Student: The target is the ribosome maturation factor RimM from Gammaproteobacteria: MSMKGKETMSNEKIVVGKFGATYGIRGWLKVFSYTDNAESIFDYSPWYINQKGKWVEYKVESWKRHNKGMVAKLEDMDVREDAHLMTNFEIAIDPAVLPELSED

The starting binder is a nanobody: EVQLVESGGGLVQAGGSLRLSCVASGITDGLHIMAWYRQPPGNERDWVATIVRDLKLYADSVKGRFTVSRDNAKNTLYLQMNSLEPEDTATYYCWDYDRKIWGQGTLVTVSS

Structure prediction before any mutation:
């Protein structure tokens, strides 16, 4: 008996936004959201960031509005130099964390 | 065999509206993660919108003008396109993320 075909069909991440430039010196980053309501991106946890083809898990520590956009700080991201490495990286979630559809 | 078939494209004046449909046939377990892409003439295929469960995602260029939706009972994905601009001229494709299949496309032409 062959047991091939074990790849997970829902193993892909869903890109929901991306980082922009750093904000300040304390590790904050501008966030661009693809969600319909831009703030909804912060309702999903954890975030996965694509770093050279590898999805690395992060948790958002806090976020706030700034001007017409949003800025966020990741846990353990405390200085601008480290945050700068995240600039322009895509933000994704695992679709398994989404609630089931409302039916009817 | 699973197939995706788009329809609803056509010629429309700038400022007009169209609704695209993508019907999935040959499936028994419904739609999960679905998207619309578009390919302008002579260009790469660009992401337009994604729907997964209640989550709807849009490219900046279409946000506020386009709405993605679906009817699970009919295994159909929709794209409502309002306030169309000539830059929206493209062949529109639906994409099933889990099954990794494309539809054949439906042409939308927006004239100025």
């Amino acid at each position: 008996m062959s047991m091939k075909g074990k790849e997970t069909m829902s193993n892909e991440k869903i890109v929901v936004g991306k980082f922009g430039a750093t904000y300040g010196i304390r590790g904050w980053l501008k966030v661009f959201s693809y969600t319909d309501n831009a703030e909804s991106i912060f309702d999903y946890s954890p975030w996965y960031i694509n770093q050279k083809g590898k999805w690395v898990e992060y948790k958002v520590e806090s976020w706030k509005r700034h001007n017409k956009g949003m800025v966020a700080k990741l846990e353990d991201m405390d200085v601008r130099e480290d945050a700068h490495l995240m600039t322009n990286f895509e933000i994704a979630i695992d679709p398994a964390v989404l609630p089931e559809l409302s039916e009817d | 065999e699973v197939q995706l078939v788009e329809s609803g494209g056509g010629l429309v004046q700038a400022g007009g509206s169209l609704r695209l449909s993508c019907v999935a046939s040959g499936i028994t377990d419904g739609l999960h993660i679905m998207a619309w892409y578009r390919q302008p003439p002579g260009n790469e295929r660009d992401w337009v919108a994604t729907i997964v469960r209640d989550l709807k995602l849009y490219a900046d260029s279409v946000k506020g003008r386009f709405t993605v939706s679906r009817d699970n009972a009919k295994n159909t994905l929709y794209l409502q396109m309002n306030s169309l601009e000539p830059e929206d001229t493209a062949t529109y494709y639906c994409w099933d993320y889990d099954r990794k299949i494309w539809g054949q496309g439906t042409l939308v032409t927006v004239s100025s």

With each chain numbered sequentially, how do they fit together?

Tutor: Every structure here, and every gain, loss or tie, is computed rather than measured. The binder's CDR2 loop makes most of the contacts. Its Val52, Leu55 and Leu57 cover a hydrophobic patch formed by the target's Ile14, Val16, Tyr34, Tyr44 and Leu98, while the backbones of its Lys56 and Tyr58 hydrogen-bond to the target's Asp36 and Tyr34. Binder Ile33, Trp47, Arg53 and Lys63 add contacts around these.

Student: The first round changes binder arginine 53 to lysine. Arginine hydrogen-bonds to the target's Leu98 backbone and touches Leu98, Glu100 and Leu101. Might the variant be expected to bind more poorly?

Tutor: No, it should bind better, and the mutation is kept. Lysine retains the Leu98 bond, adds one to the target's Pro95 backbone and forms a salt bridge with Glu100. Its compact charged tip probably fits better among these oxygens.

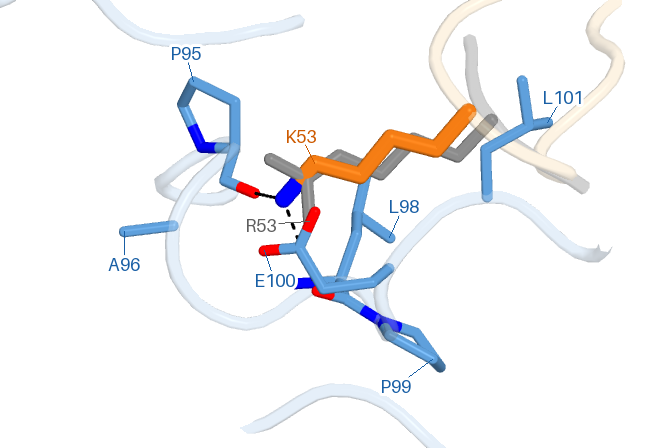
Arginine 53 (gray, old) to lysine (orange, new), with target Pro95, Leu98 and Glu100 in blue. Dashes in these pictures mark polar contacts in a single prediction; a bond that most other predictions lack is treated as absent in the text.

Student: Binder Thr50 has no lasting target contact. What does threonine 50 to tryptophan do to affinity?

Tutor: It lowers predicted affinity. Tryptophan finds no steady partner either, and the binder shifts: its His32 meets target Leu101, but its Ile33 leaves Ile14. The added bulk may disturb neighbouring residues.

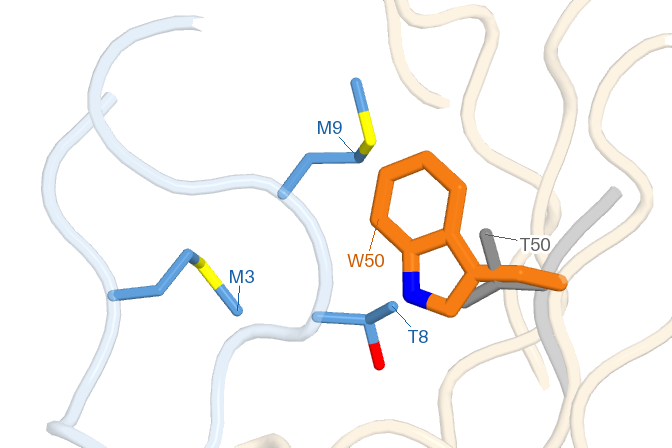
Threonine 50 to tryptophan, with target Met3, Thr8 and Met9.

Student: Binder Lys100, in CDR3, also lacks a steady contact. Does lysine 100 to asparagine gain or lose affinity against the best design so far?

Tutor: Neither; predicted affinity is conserved. The pose moves, but asparagine is just as unengaged, so lysine stays.

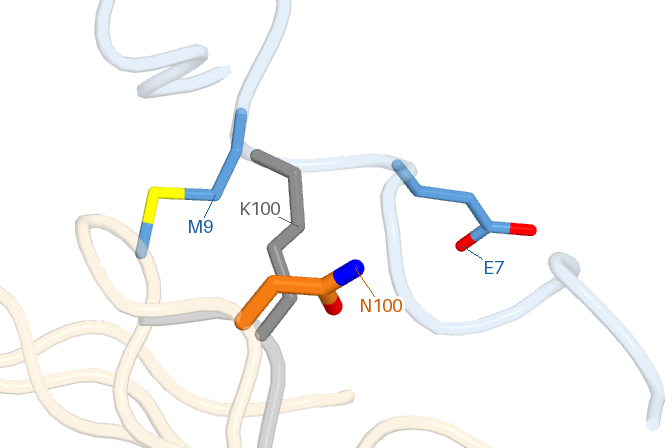
Lysine 100 to asparagine, with target Glu7 and Met9.

Student: Binder Leu57 rests on the target's Val16, Tyr34 and Thr35. Might leucine 57 to isoleucine weaken binding?

Tutor: Yes, much poorer binding is expected. Isoleucine loses Val16 and the pose shifts, bringing binder Leu55 against Thr35. Isoleucine branches closer to the backbone than leucine, which probably suits this spot badly.

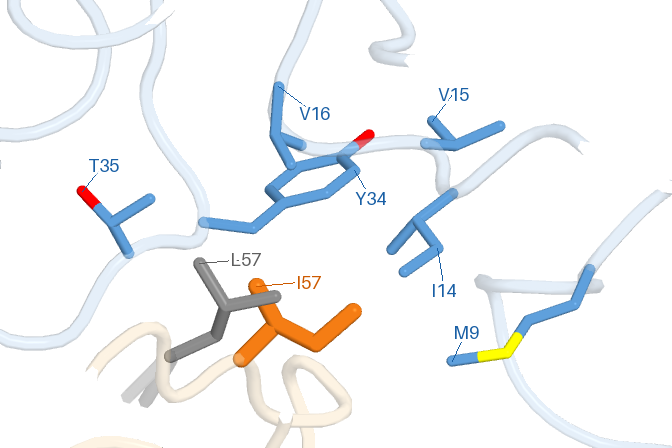
Leucine 57 to isoleucine, with target Val16, Tyr34 and Thr35.

Student: Binder Leu55 touches the target's Tyr44 and Leu98. What does leucine 55 to phenylalanine do?

Tutor: It sharply lowers predicted affinity. The ring additionally reaches target Val16, Thr35 and Ile93, but the binder moves and its Lys53 stops packing against Leu98. The ring may be too large to settle in.

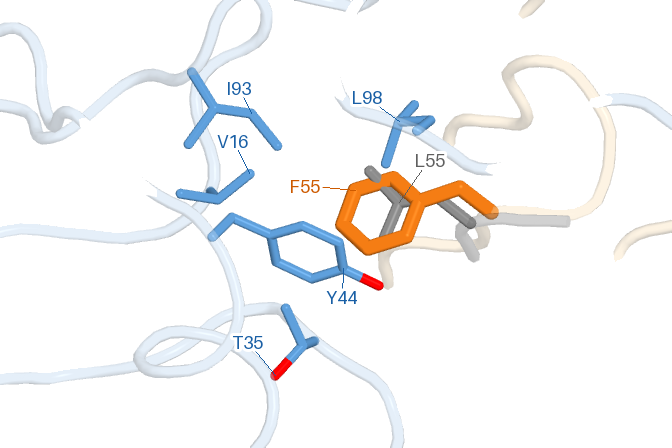
Leucine 55 to phenylalanine, with target Val16, Thr35, Tyr44, Ile93 and Leu98.

Student: Back at binder Leu57, on Val16, Tyr34 and Thr35, does leucine 57 to arginine gain or lose affinity?

Tutor: It is predicted to lose a great deal, and no reliable binding arrangement emerges. Burying a long, charged side chain against this largely nonpolar surface is probably costly.

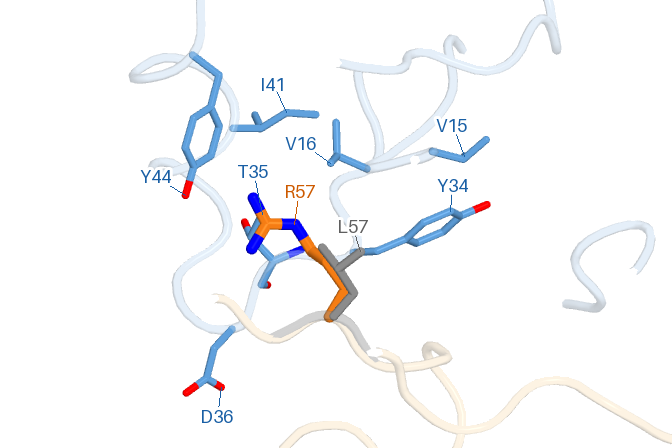
Leucine 57 to arginine, laid onto the earlier design's pose, with target Val16, Tyr34 and Thr35.

Student: Binder Ile33, in CDR1, leans on target Ile14. Might isoleucine 33 to serine bind more poorly?

Tutor: Yes, far poorer binding is expected, and again the binder cannot be placed with confidence. Small, polar serine presumably leaves Ile14 uncovered.

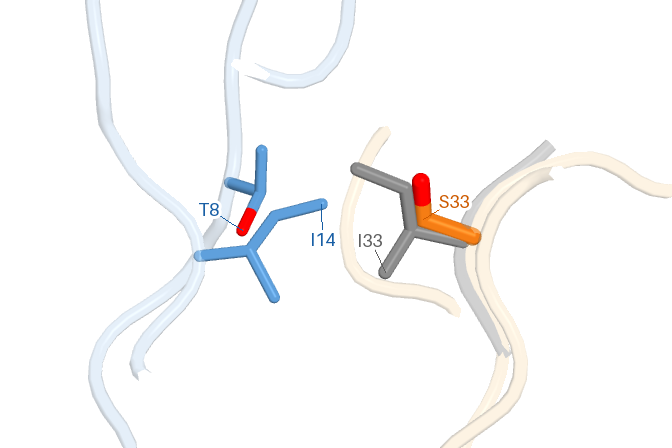
Isoleucine 33 to serine, laid onto the earlier design's pose, with target Thr8 and Ile14.

Student: At that same contact with Ile14, what does isoleucine 33 to tryptophan do?

Tutor: It raises predicted affinity and joins Lys53 in the best design so far. Tryptophan keeps Ile14 and extends over the target's Glu12, Lys13 and Pro95. Its broad ring seems to cover surface that isoleucine cannot reach.

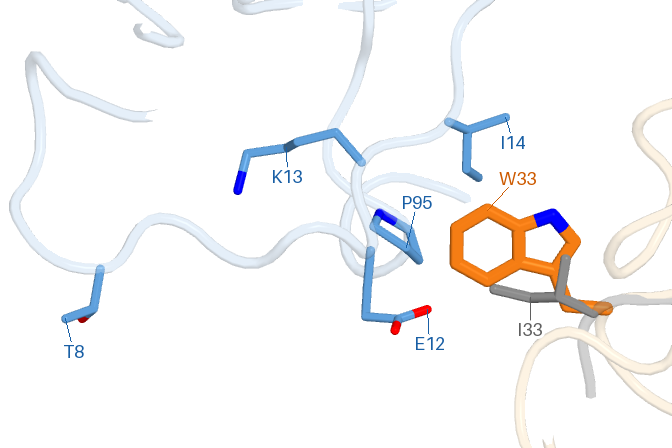
Isoleucine 33 to tryptophan, with target Glu12, Lys13, Ile14 and Pro95.

Student: Binder Tyr58 has a backbone hydrogen bond with target Tyr34 and touches Asp36. Does tyrosine 58 to serine gain or lose affinity?

Tutor: Neither; computed affinity is about the same, and tyrosine stays. Serine loses Asp36 but keeps the backbone bond, suggesting that the ring contributes little. The pose shifts, and binder Lys63 trades its bond to the target's Ser33 backbone for one to Tyr34.

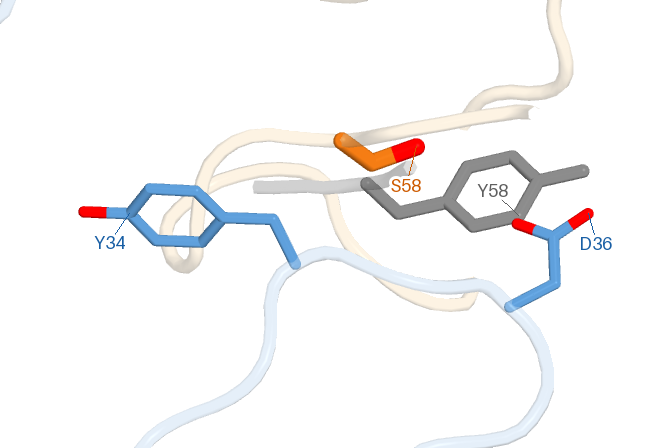
Tyrosine 58 to serine, with target Tyr34 and Asp36.

Student: Binder Trp33 now spans target Glu12, Lys13, Ile14 and Pro95. Might tryptophan 33 to leucine weaken binding?

Tutor: Yes, much weaker binding is expected. Leucine reaches only Ile14. Hydrophobic character alone is apparently no substitute for the ring's breadth.

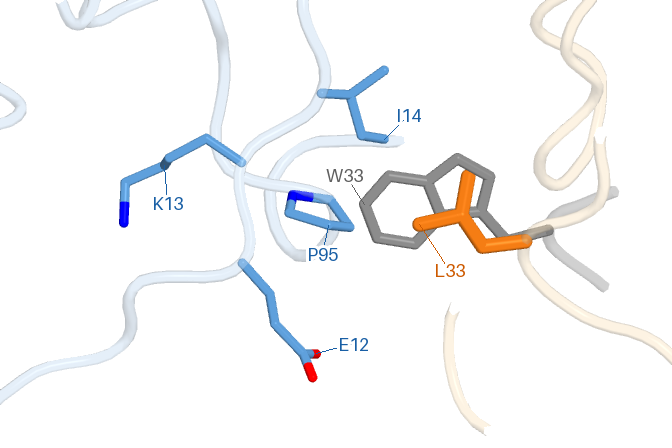
Tryptophan 33 to leucine, with target Glu12, Lys13, Ile14 and Pro95.

Student: Binder Leu57 still contacts Val16, Tyr34 and Thr35. What does leucine 57 to valine do?

Tutor: It lowers predicted affinity. Valine keeps the same partners, and binder Leu55 gains target Ile14, so the contacts don't explain the loss. Like isoleucine, valine branches near the backbone and may fit less snugly.

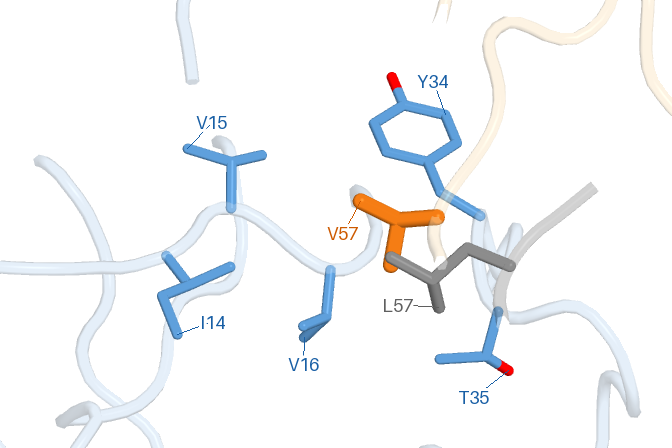
Leucine 57 to valine, with target Val16, Tyr34 and Thr35.

Student: Binder Val52 lies against the target's Ile14 and Leu98. Does valine 52 to tyrosine gain or lose affinity?

Tutor: It loses affinity in the prediction. Tyrosine adds target Pro95, and the pose shifts, with binder Leu55 meeting Ile14. The ring may crowd a space that valine already fills.

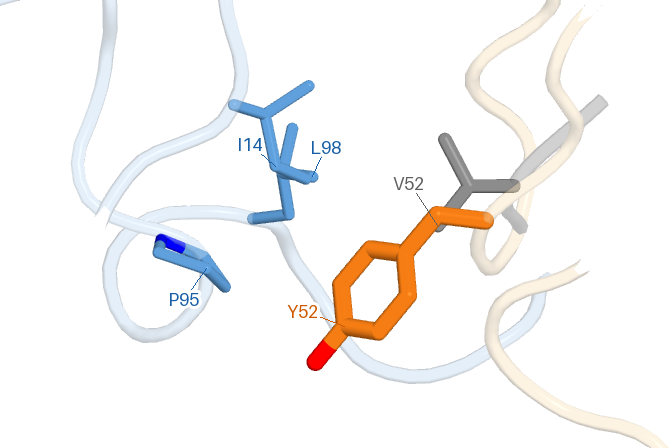
Valine 52 to tyrosine, with target Ile14, Pro95 and Leu98.

Student: Binder Tyr97, in CDR3, makes no regular contact with the target. Might tyrosine 97 to glutamine bind more poorly?

Tutor: No, it should bind better, and Gln97 is carried forward with Trp33 and Lys53. Glutamine hydrogen-bonds to target Glu12, and binder Leu55 picks up Ile14. The flexible amide probably reaches the carboxylate more easily than tyrosine's rigid ring allows.

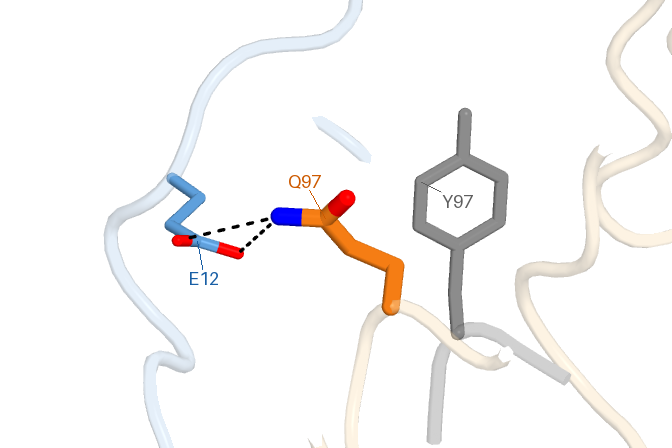
Tyrosine 97 to glutamine, with target Glu12.

Student: Returning to binder Val52, against Ile14 and Leu98, what does valine 52 to aspartate do?

Tutor: It greatly lowers predicted affinity, leaving no dependable pose. A carboxylate there would probably give up its water with no polar partner in return.

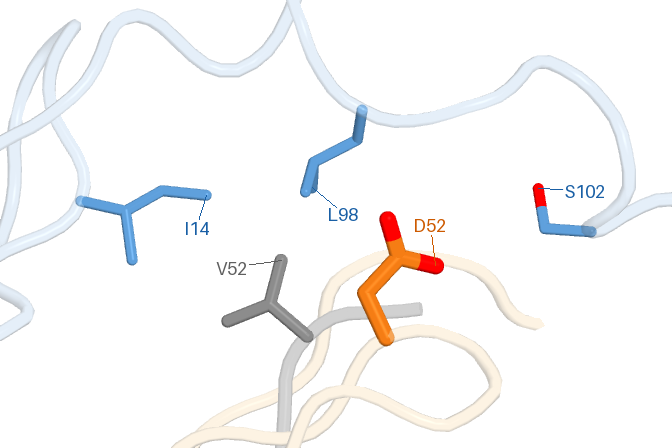
Valine 52 to aspartate, with target Ile14, Leu98 and Ser102.

Student: Binder Asp29, in CDR1, has no stable target partner. Does aspartate 29 to glutamate gain or lose affinity?

Tutor: Neither; predicted affinity is conserved, and aspartate stays. The longer side chain carries the same charge and still finds nothing to hold.

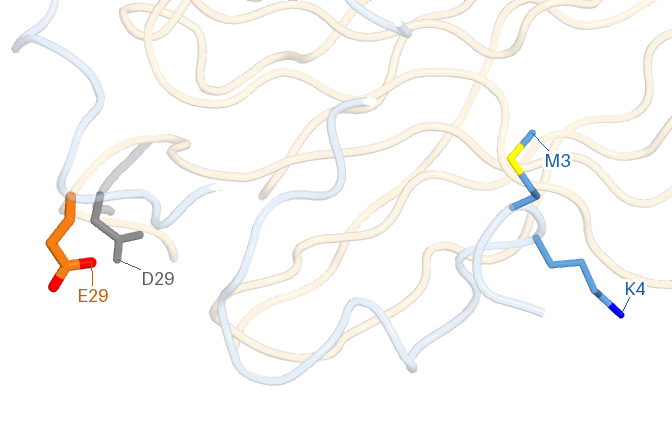
Aspartate 29 to glutamate, with target Met3 and Lys4.

Student: With binder Val52 still on Ile14 and Leu98, might valine 52 to phenylalanine weaken binding?

Tutor: Yes, poorer binding is expected. Like tyrosine, it adds target Pro95 without benefit. Since phenylalanine has no hydroxyl, ring bulk is the likelier problem for both.

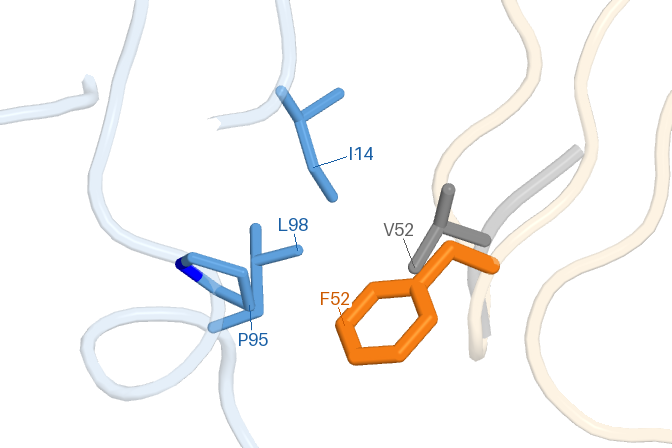
Valine 52 to phenylalanine, with target Ile14, Pro95 and Leu98.

Student: Binder Leu55 now touches target Ile14, Tyr44 and Leu98. What does leucine 55 to isoleucine do?

Tutor: It lowers predicted affinity steeply. Isoleucine loses Ile14, while binder Trp33 loses Pro95 and Val52 loses Leu98. New contacts at the edges, such as binder Asp54 on target Pro99, don't compensate. The altered branching seems to unsettle the whole hydrophobic cluster.

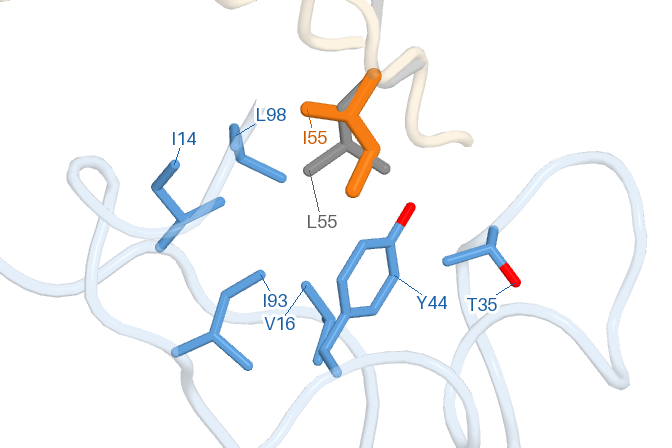
Leucine 55 to isoleucine, with target Ile14, Tyr44 and Leu98.

Student: Leucine 55 to phenylalanine comes up again, now with Trp33 and Gln97 present and leucine touching Ile14, Tyr44 and Leu98. Does it gain or lose affinity?

Tutor: It loses predicted affinity, though less severely than before. The ring again adds Val16, Thr35 and Ile93, but gives up Ile14. Binder Asp98 also comes close to target Glu12, where like charges may repel. Touching more residues need not mean fitting better.

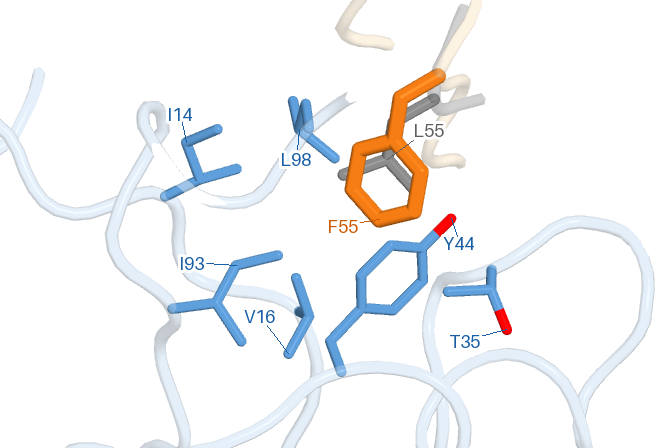
Leucine 55 to phenylalanine, with target Ile14, Val16, Thr35, Tyr44, Ile93 and Leu98.

Student: Binder Tyr58 still bonds to the Tyr34 backbone and touches Asp36. Might tyrosine 58 to aspartate bind more poorly?

Tutor: Yes, poorer binding is expected. The backbone bond survives, but both this residue and binder Lys63 lose contact with Asp36, and Lys63 again swaps Ser33 for Tyr34. Because serine is tolerated, the likely cause is negative charge near the target's Asp36.

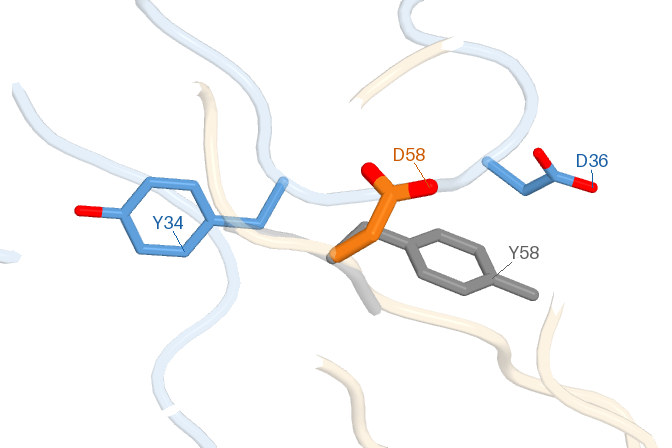
Tyrosine 58 to aspartate, with target Tyr34 and Asp36.

Student: Which design is best overall?

Tutor: The one combining arginine 53 to lysine, isoleucine 33 to tryptophan and tyrosine 97 to glutamine. It is predicted to bind far better than the start, with a confidently modelled interface.

Its sequence is: EVQLVESGGGLVQAGGSLRLSCVASGITDGLHWMAWYRQPPGNERDWVATIVKDLKLYADSVKGRFTVSRDNAKNTLYLQMNSLEPEDTATYYCWDQDRKIWGQGTLVTVSS

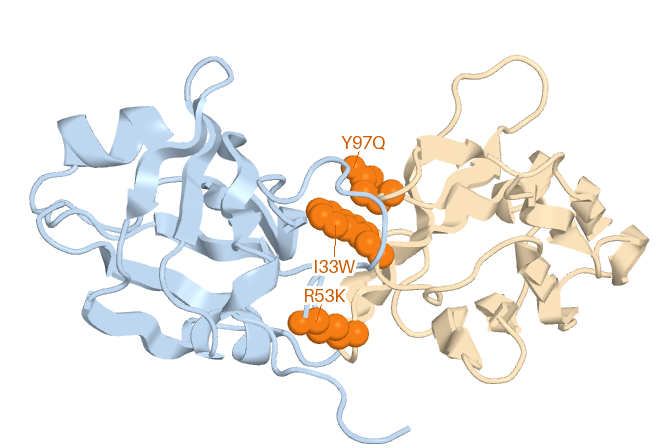
The final complex, with the target pale blue, the binder pale orange and the side chains that differ from the start as orange spheres.

Student: So what does this target want from a binder?

Tutor: The predictions favor a closely fitted hydrophobic centre. Binder Val52, Leu55 and Leu57 cover the target's Ile14, Val16, Tyr34, Tyr44 and Leu98, and every replacement tried for them fares worse. Beside them, position 33 does best with tryptophan's broad ring, reaching from target Glu12 to Pro95.

Around the rim, they favor partners for the target's acidic side chains and exposed backbone. Binder Lys53 pairs with Glu100 and the Leu98 backbone, and Gln97 bonds to Glu12, which in the final model also forms a salt bridge with binder Lys100. Position 58 appears to contribute mainly through its backbone bond to Tyr34.

They argue against charge at 52 or 57, aromatic rings at 52 or 55, branching near the backbone at 55 or 57, smaller side chains at 33, tryptophan at 50, and an acid at 58 beside the target's Asp36.